# Substitutions in a minibinder against glutathione S-transferase

The target was a glutathione S-transferase from Pentapetalae.

Target sequence: MTEENKVVLYGLWASPFVKRVELALKIKGIPFEYVEEDFLNKSPELLKFNPVYKKVPVLVHNGRSICESAIIFEYIEEVWNDNGPSLLPQDPYKRSQVRFWADFVQNQVHIFYTIIGVLDLYCSSGQYTLLGE

Starting binder: DDEVTEEEIIKSLEESEEVFELAKKNPYSPKFISNAAHFLANFLLLLAVEDKKARKKLYEEAEDSLKEMREIIKKN

Structure prediction before any mutation:
Amino acid sequence: MTEENKVVLYGLWASPFVKRVELALKIKGIPFEYVEEDFLNKSPELLKFNPVYKKVPVLVHNGRSICESAIIFEYIEEVWNDNGPSLLPQDPYKRSQVRFWADFVQNQVHIFYTIIGVLDLYCSSGQYTLLGE
Amino acid sequence: DDEVTEEEIIKSLEESEEVFELAKKNPYSPKFISNAAHFLANFLLLLAVEDKKARKKLYEEAEDSLKEMREIIKKN
């Protein structure tokens, strides 16, 4: 058994961007291990694989980390181009429109994560907002 | 008949915006948060994927989550 196609996804149950990556892998039929992170207690593994933003999703493919959901999404499409349905339209204009709407939704998610941050403060002393702070 | 139409996609987006606006005024449950994440993930893929069978499944999953979010808000 080789390590050449080992795929691990570090995620969080409340993140739509983690779920988007998870769905992309499932649509492509790619086996993967899922690791749920604790929003309040980030693992040493997460900090190792994404030391810059210290956030999920992080895709680890054969020991190499790919960070940021949009980048991971493109990576999956490029590496497993032949597996299952394409994750992006072929036409460059249509691809630009898909990326626009993904960015639009990401702006809405900041409001969503602000609410999660408020819940976090209520349930925990000494921890504050984790998104954009 | 089995194809997800542009009209259905636009309607789903408009309904989601309404639900998210209403949700700003209320405390979020873990159940609402989970459905919101599921909806957004399926919807973003629905906008991107061209395969008819995959699109149908993504739409149905997004609609199920939106329905659950609306029910949660309605009870608050």

No experiment stands behind these structures or binding outcomes; all are computed predictions.

## Candidate 1: L44M + A48I

With L44M + A48I, the binder was predicted to be far looser than the starting design, which remained the baseline. Both positions lay on helix 2, where L44 had rested against target R20, A102 and V105, and A48 against target V98. The candidate could not be placed reliably. A longer methionine and a branched isoleucine may have crowded this patch, but their effects were not separable.

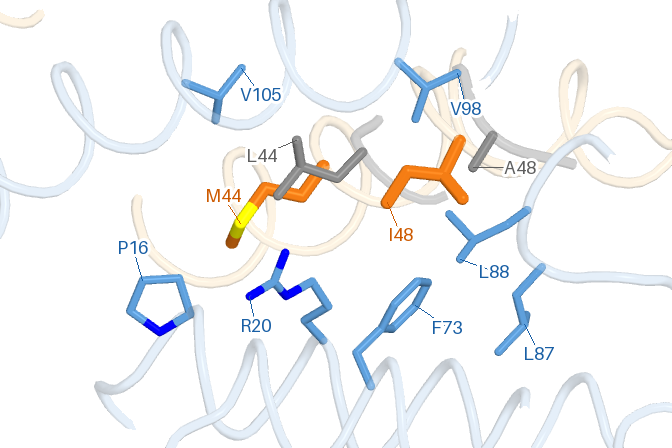
L44M + A48I near target R20, V98 and V105, with old side chains gray, new ones orange and target residues blue. Dashes in these pictures mark polar contacts in a single prediction; the text follows the consensus of the predictions, so the two can differ.

## Candidate 2: E17R + E50M

The E17R + E50M variant bound far less strongly than the baseline in the prediction. Binder E17, on helix 1, had grazed target F104, while loop residue E50 had met target P89. No dependable complex emerged. Removing two negative charges and adding a positive one may have upset the electrostatics.

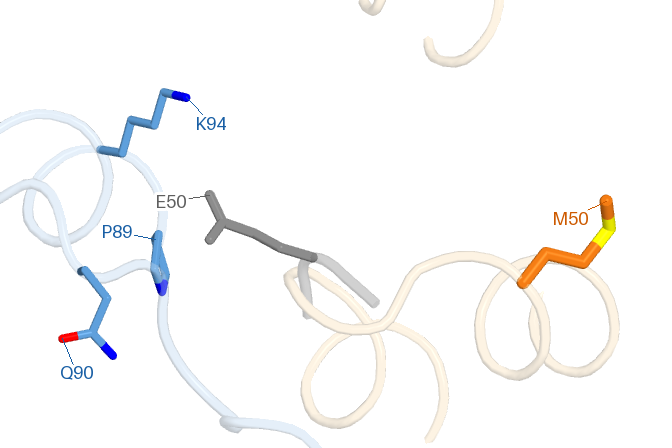
E50M laid onto the earlier design's pose, beside target P89, Q90 and K94.

## Candidate 3: I33A + L44A

The computed effect of I33A + L44A on binding was highly detrimental. On helix 2, I33 had contacted target W13, A14 and I116, and L44 sat three turns further along. Alanine removed most of both hydrophobic side chains, probably leaving too little surface to bury, and the binding position became uncertain.

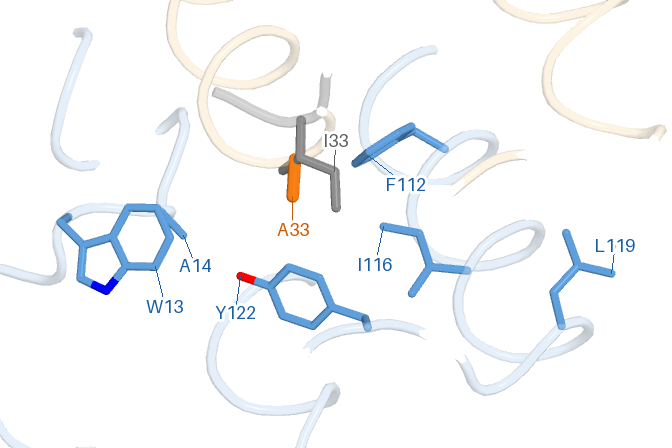
I33A with target W13, A14, F112 and I116.

## Candidate 4: N42R + D51Q

Carrying N42R + D51Q, the binder was severely impaired in predicted binding relative to the baseline. N42 on helix 2 had only brushed target L23, and loop residue D51 had leaned on target P85. As in candidate 2, the charge moved in the positive direction, but without a trustworthy complex the cause stayed open.

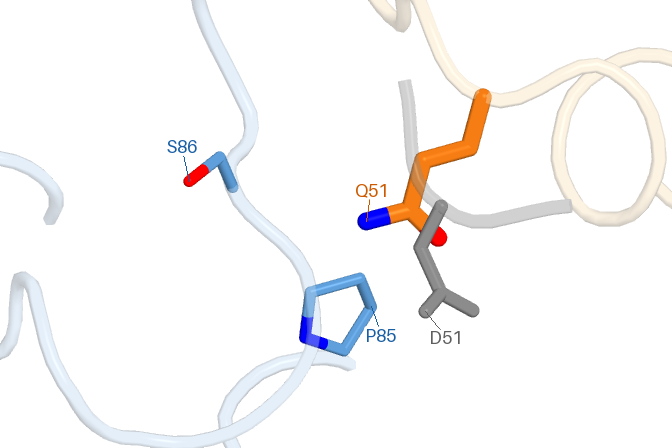
D51Q beside target P85 and S86.

## Candidate 5: F39Y

Swapped into the baseline, F39Y boosted predicted binding and was carried forward. It added a hydroxyl to an aromatic ring on helix 2, yet neither residue held a lasting contact with the target. Elsewhere, binder L40 lost its packing against target V105, as did binder A48 against target V98. The contacts did not explain the gain.

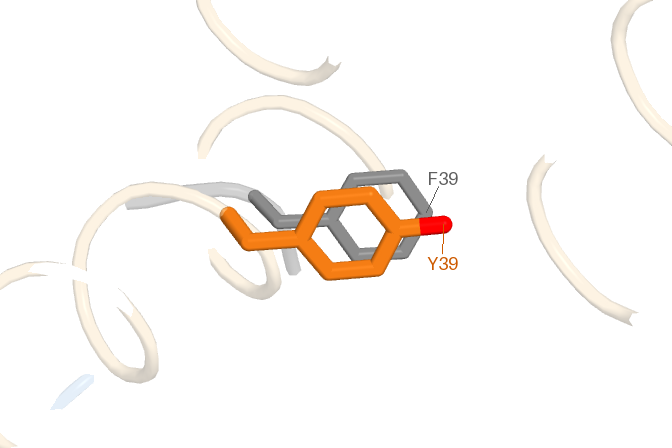
F39Y, with no target residue close enough to be drawn.

## Candidate 6: L45S

L45S gave a binder expected to be far looser than the new baseline. From helix 2, L45 had reached a hydrophobic cluster of target L23, I27 and F73. Small, polar serine was probably unable to cover that surface, and no convincing binding arrangement remained.

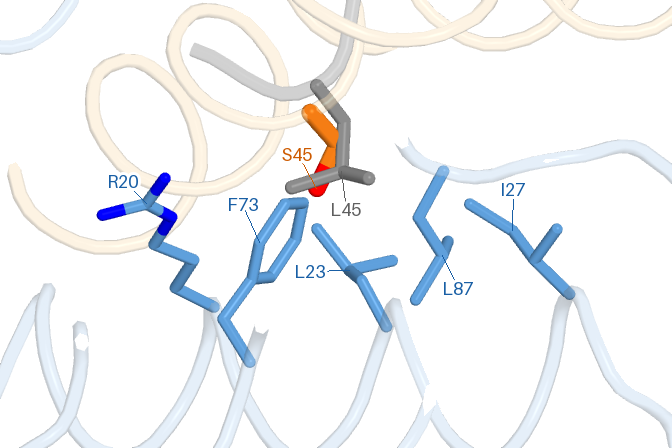
L45S with target L23, I27 and F73.

## Candidate 7: A48Q

The A48Q variant was predicted to bind less strongly than the baseline. Alanine had made only glancing contacts around target F73 and V98. Glutamine hydrogen-bonded to target R20 and pressed against target F73, V98 and A102, but the binder shifted, separating its P30 from target W13 and its F20 from target F112. Accommodating the larger side chain apparently cost more than the new contacts returned.

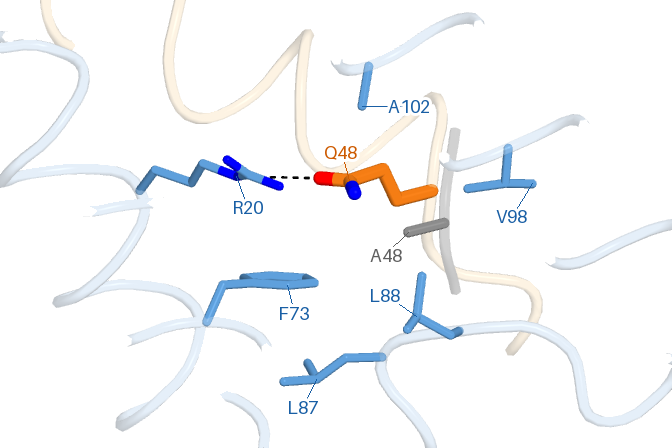
A48Q among target R20, F73, V98 and A102.

## Candidate 8: A37V + A54E

The effect of A37V + A54E on modelled binding was strongly detrimental. On helix 2, valine added target A14 and K19 to alanine's contact with target P16. On helix 3, position 54 traded a faint contact with target P85 for packing against target I27. Meanwhile, binder P30, I33 and L45 lost target W13, A14 and I27, respectively. Either new side chain may have displaced better-fitting neighbours.

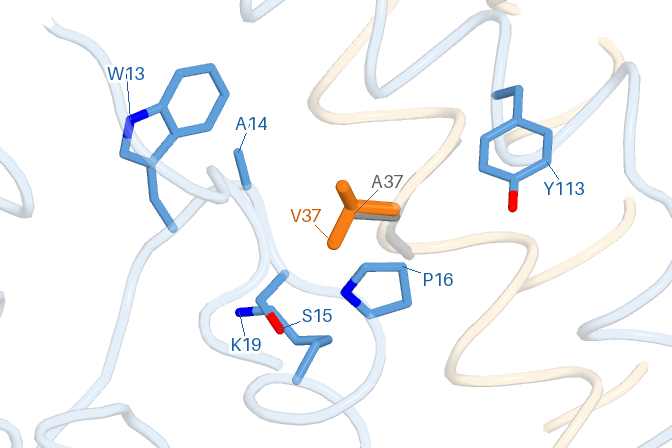
A37V beside target A14, P16 and K19.

## Candidate 9: F20L + Y28H

Carrying F20L + Y28H, the binder fell below the baseline in computed binding. On helix 1, L20 retained phenylalanine's contact with target F112 and added target I111. In the following loop, Y28 had lain against target I116, whereas histidine found no stable partner. Losing the tyrosine contact was a plausible cause, though not an isolated one.

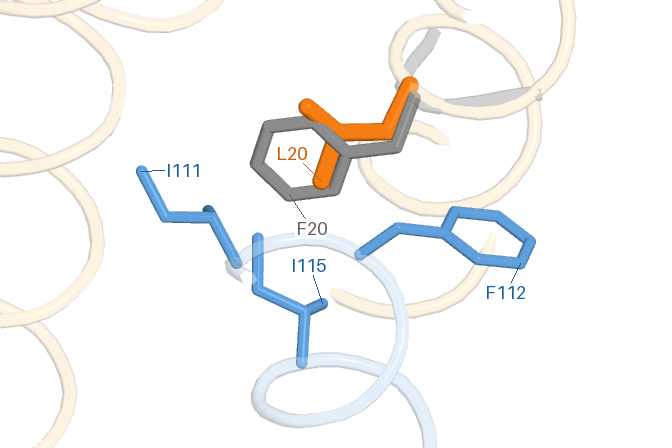
F20L near target I111, F112 and I115, with the old binder laid onto the new pose.

## Candidate 10: I10L + F20L

Introduced into the baseline, I10L + F20L strengthened predicted binding, and both substitutions were carried forward alongside F39Y. Position 10 on helix 1 had no persistent target contact before or after. Position 20 moved from target F112 to target H110, I111 and T114 as the binder repositioned. Binder S16 now met target I111, and binder E17 hydrogen-bonded to target H110, although helix 2 gave up some contacts.

The smaller leucine at position 20 may have let helix 1 settle closer. However, F20L had not produced this arrangement in candidate 9, so the credit belonged to the pair.

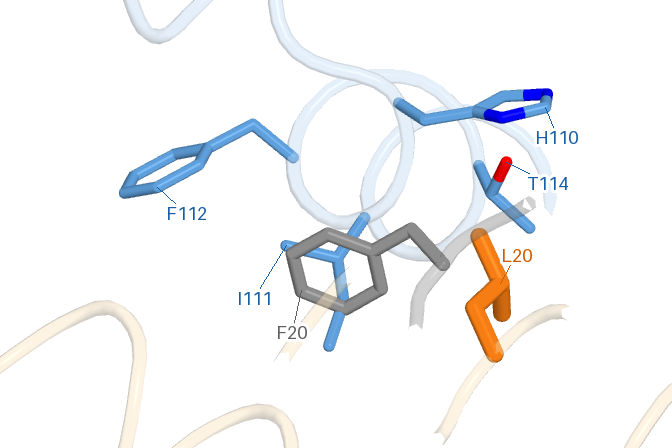
F20L with target H110, I111, F112 and T114.

## Candidate 11: S34Q + L47I

With S34Q + L47I, both on helix 2, the binder was predicted to be looser than the updated baseline. Position 34 kept its contact with target W13, while position 47 moved from target V105 to target W101 and A102. The binder shifted and lost its new S16 and E17 contacts, which may have outweighed the packing gained elsewhere.

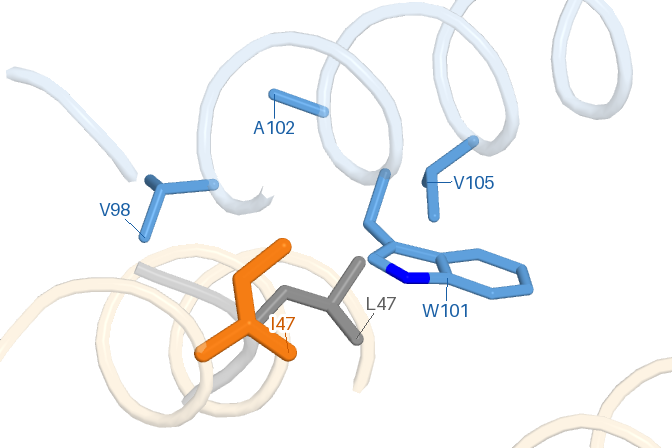
L47I near target W101, A102 and V105.

## Candidate 12: L44M + A48M

The L44M + A48M variant was computed to bind far less strongly than the baseline. Binder L44 had nestled among target R20, A102, Q106 and F112, with binder A48 just reaching target L87, L88, P89 and V98. Two longer side chains left no reliable placement, again suggesting limited room.

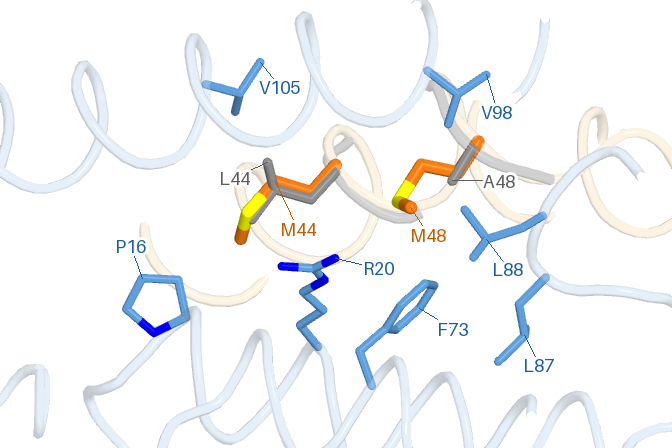
L44M + A48M with target R20, L87, V98 and V105.

## Candidate 13: L47I

The predicted effect of L47I alone was detrimental. This position again exchanged target V105 for target W101, and binder S16 and E17 let go of target I111 and H110. L47I was therefore enough to cause these losses without S34Q. Isoleucine matches leucine in size but branches nearer the backbone, so shape seemed to matter here.

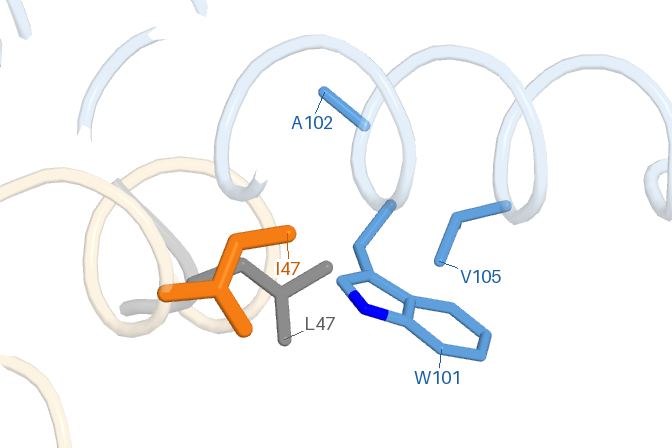
L47I beside target W101, A102 and V105.

## Candidate 14: L44M

Carrying only L44M, the binder was greatly impaired in modelled binding against the baseline. Methionine kept target R20 and reached target V105, but lost target A102, Q106 and F112. The binder moved, and its S16 and E17 contacts disappeared. Compact, branched leucine probably fitted this site better than a flexible, unbranched chain.

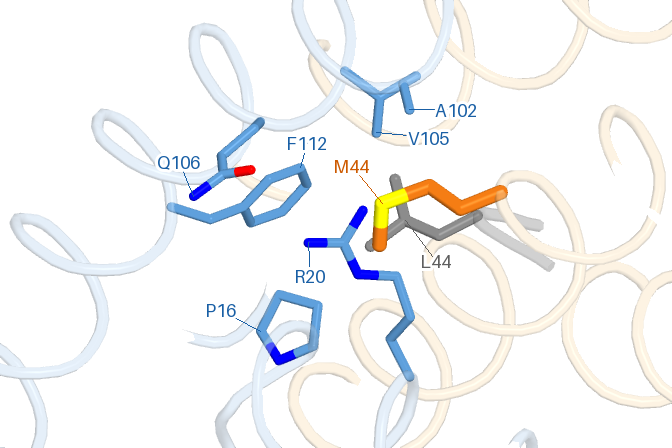
L44M among target R20, A102, V105, Q106 and F112.

## Candidate 15: H38D

Swapped into the baseline, H38D left predicted binding about the same and was not kept. On helix 2, histidine had scarcely reached target K19, whereas aspartate formed a salt bridge with it. However, binder Y28 lost target T114, and binder I33 lost target W13 and A14. Those losses, or the cost of stripping water from two charges, may have cancelled the benefit.

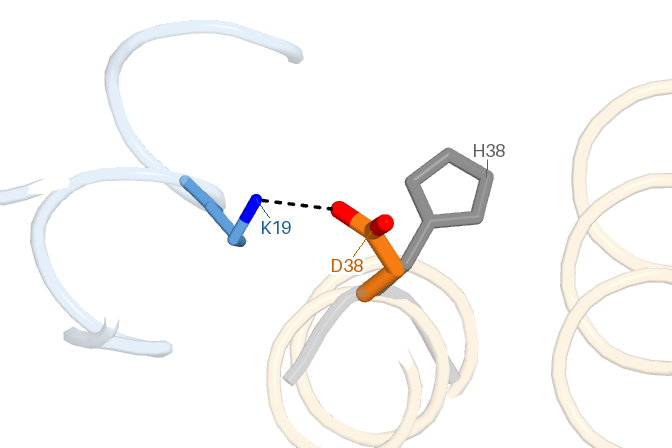
H38D beside target K19.

## Candidate 16: L44M + L47I

L44M + L47I gave a binder expected to be looser than the baseline. M44 met target P16, R20 and V105, while I47 turned from target V105 to target W101. The shifted binder gained contacts with target I27 but again lost those of its own S16 and E17. The setback was smaller than with L44M alone, so the two penalties did not simply add.

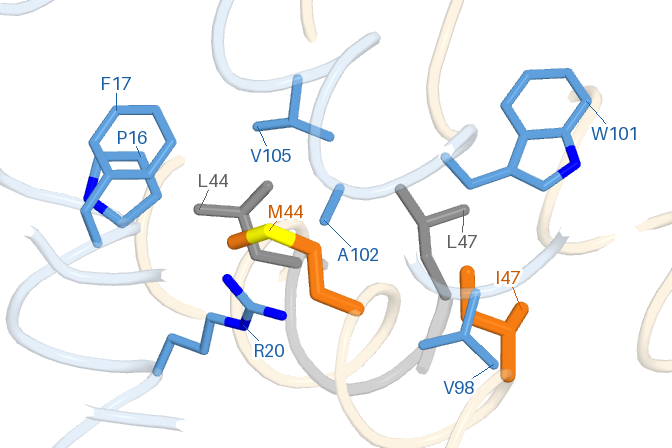
L44M + L47I with target P16, R20, W101 and V105.

## Candidate 17: E6D + A48M

The E6D + A48M variant bound far more weakly than the baseline in the prediction, and its position on the target was unresolved. E6 on helix 1 had made no sustained target contact, and aspartate preserved its charge. Added bulk at position 48 was the likelier cause, although A48M was never tested alone.

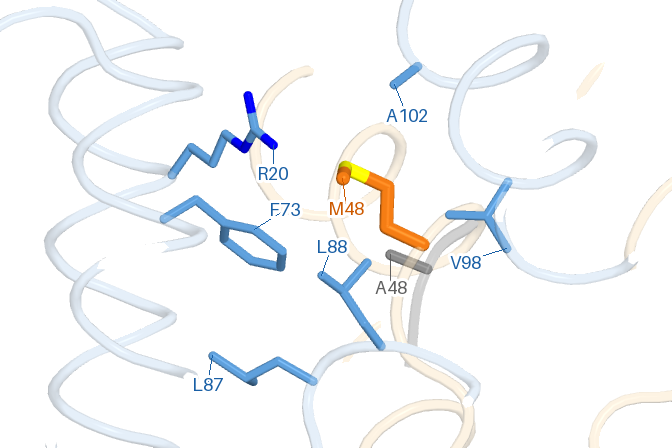
A48M near target F73, L87, L88 and V98.

## Candidate 18: S16G + A37T

The computed effect of S16G + A37T was very unfavorable. Glycine, which tends to destabilize helices, lost serine's contact with target I111. T37 kept target P16, lost target K19 and hydrogen-bonded to the backbone of target A14. The binder shifted, parting its E17 and L20 from target H110. Either a more flexible helix 1 or crowding at position 37 could have been responsible.

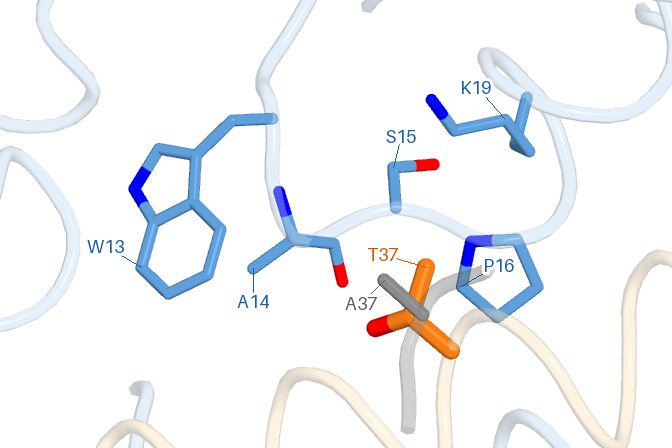
A37T beside target A14, P16 and K19.

## Candidate 19: A37T + A48M

Carrying A37T + A48M, the binder fell far below the baseline in predicted binding. A37 had sat against target P16 and K19, and A48 near target L87 and V98. With both enlarged, no credible complex was found, perhaps because helix 2 could no longer lie close to the target.

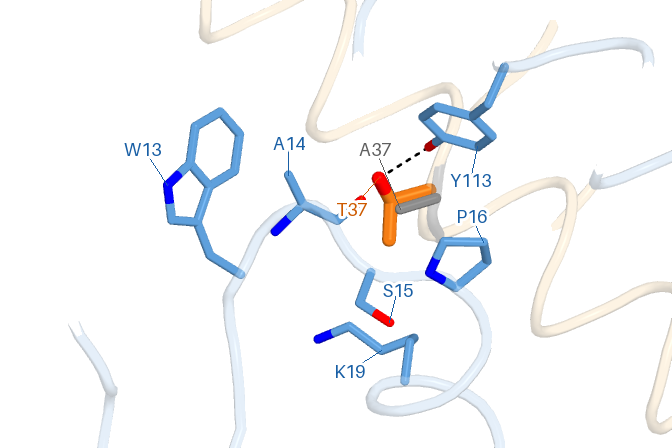
A37T with target W13, A14, P16 and K19.

## The final design: I10L + F20L + F39Y

Candidate 10 was the best overall, with predicted binding far better than the start and a confidently modelled interface.

Final binder: DDEVTEEEILKSLEESEEVLELAKKNPYSPKFISNAAHYLANFLLLLAVEDKKARKKLYEEAEDSLKEMREIIKKN

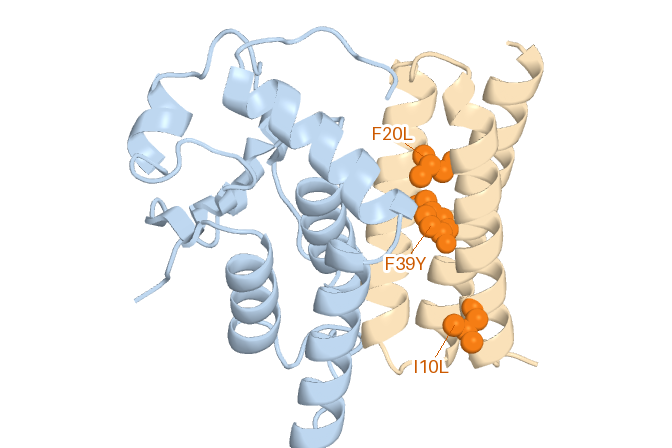
The whole final complex, with the target pale blue, the binder pale orange and the I10L, F20L and F39Y side chains as orange spheres.

## What this target wanted from a binder

The predictions favored a largely hydrophobic face on binder helix 2: I33 against target W13 and A14, L40 against target P16, I111, F112 and I115, L44 between target R20 and F112, L45 against target L23 and F73, and L47 against target V105. Leucine was preferred even over similar residues at positions 44 and 47. Alanine was favored at position 48 and probably at 37, where larger residues were tried only in pairs.

They also favored helix 1 lying against target H110 and I111, through small S16, hydrogen-bonding E17 and aliphatic L20, an arrangement that arrived with I10L + F20L. Tyrosine was preferred over phenylalanine at binder position 39 and eventually contacted target I111. In the loops, aromatic Y28 met target T114, V118 and L131, and acidic E50 paired with target K94, though neither was tested alone.

The predictions argued against added bulk at those two alanines, serine at position 45, and substitutions that pulled helix 1 away from target H110. A new hydrogen bond or salt bridge brought no predicted gain in candidates 7, 8, 9, 15 or 18, each of which also lost existing contacts.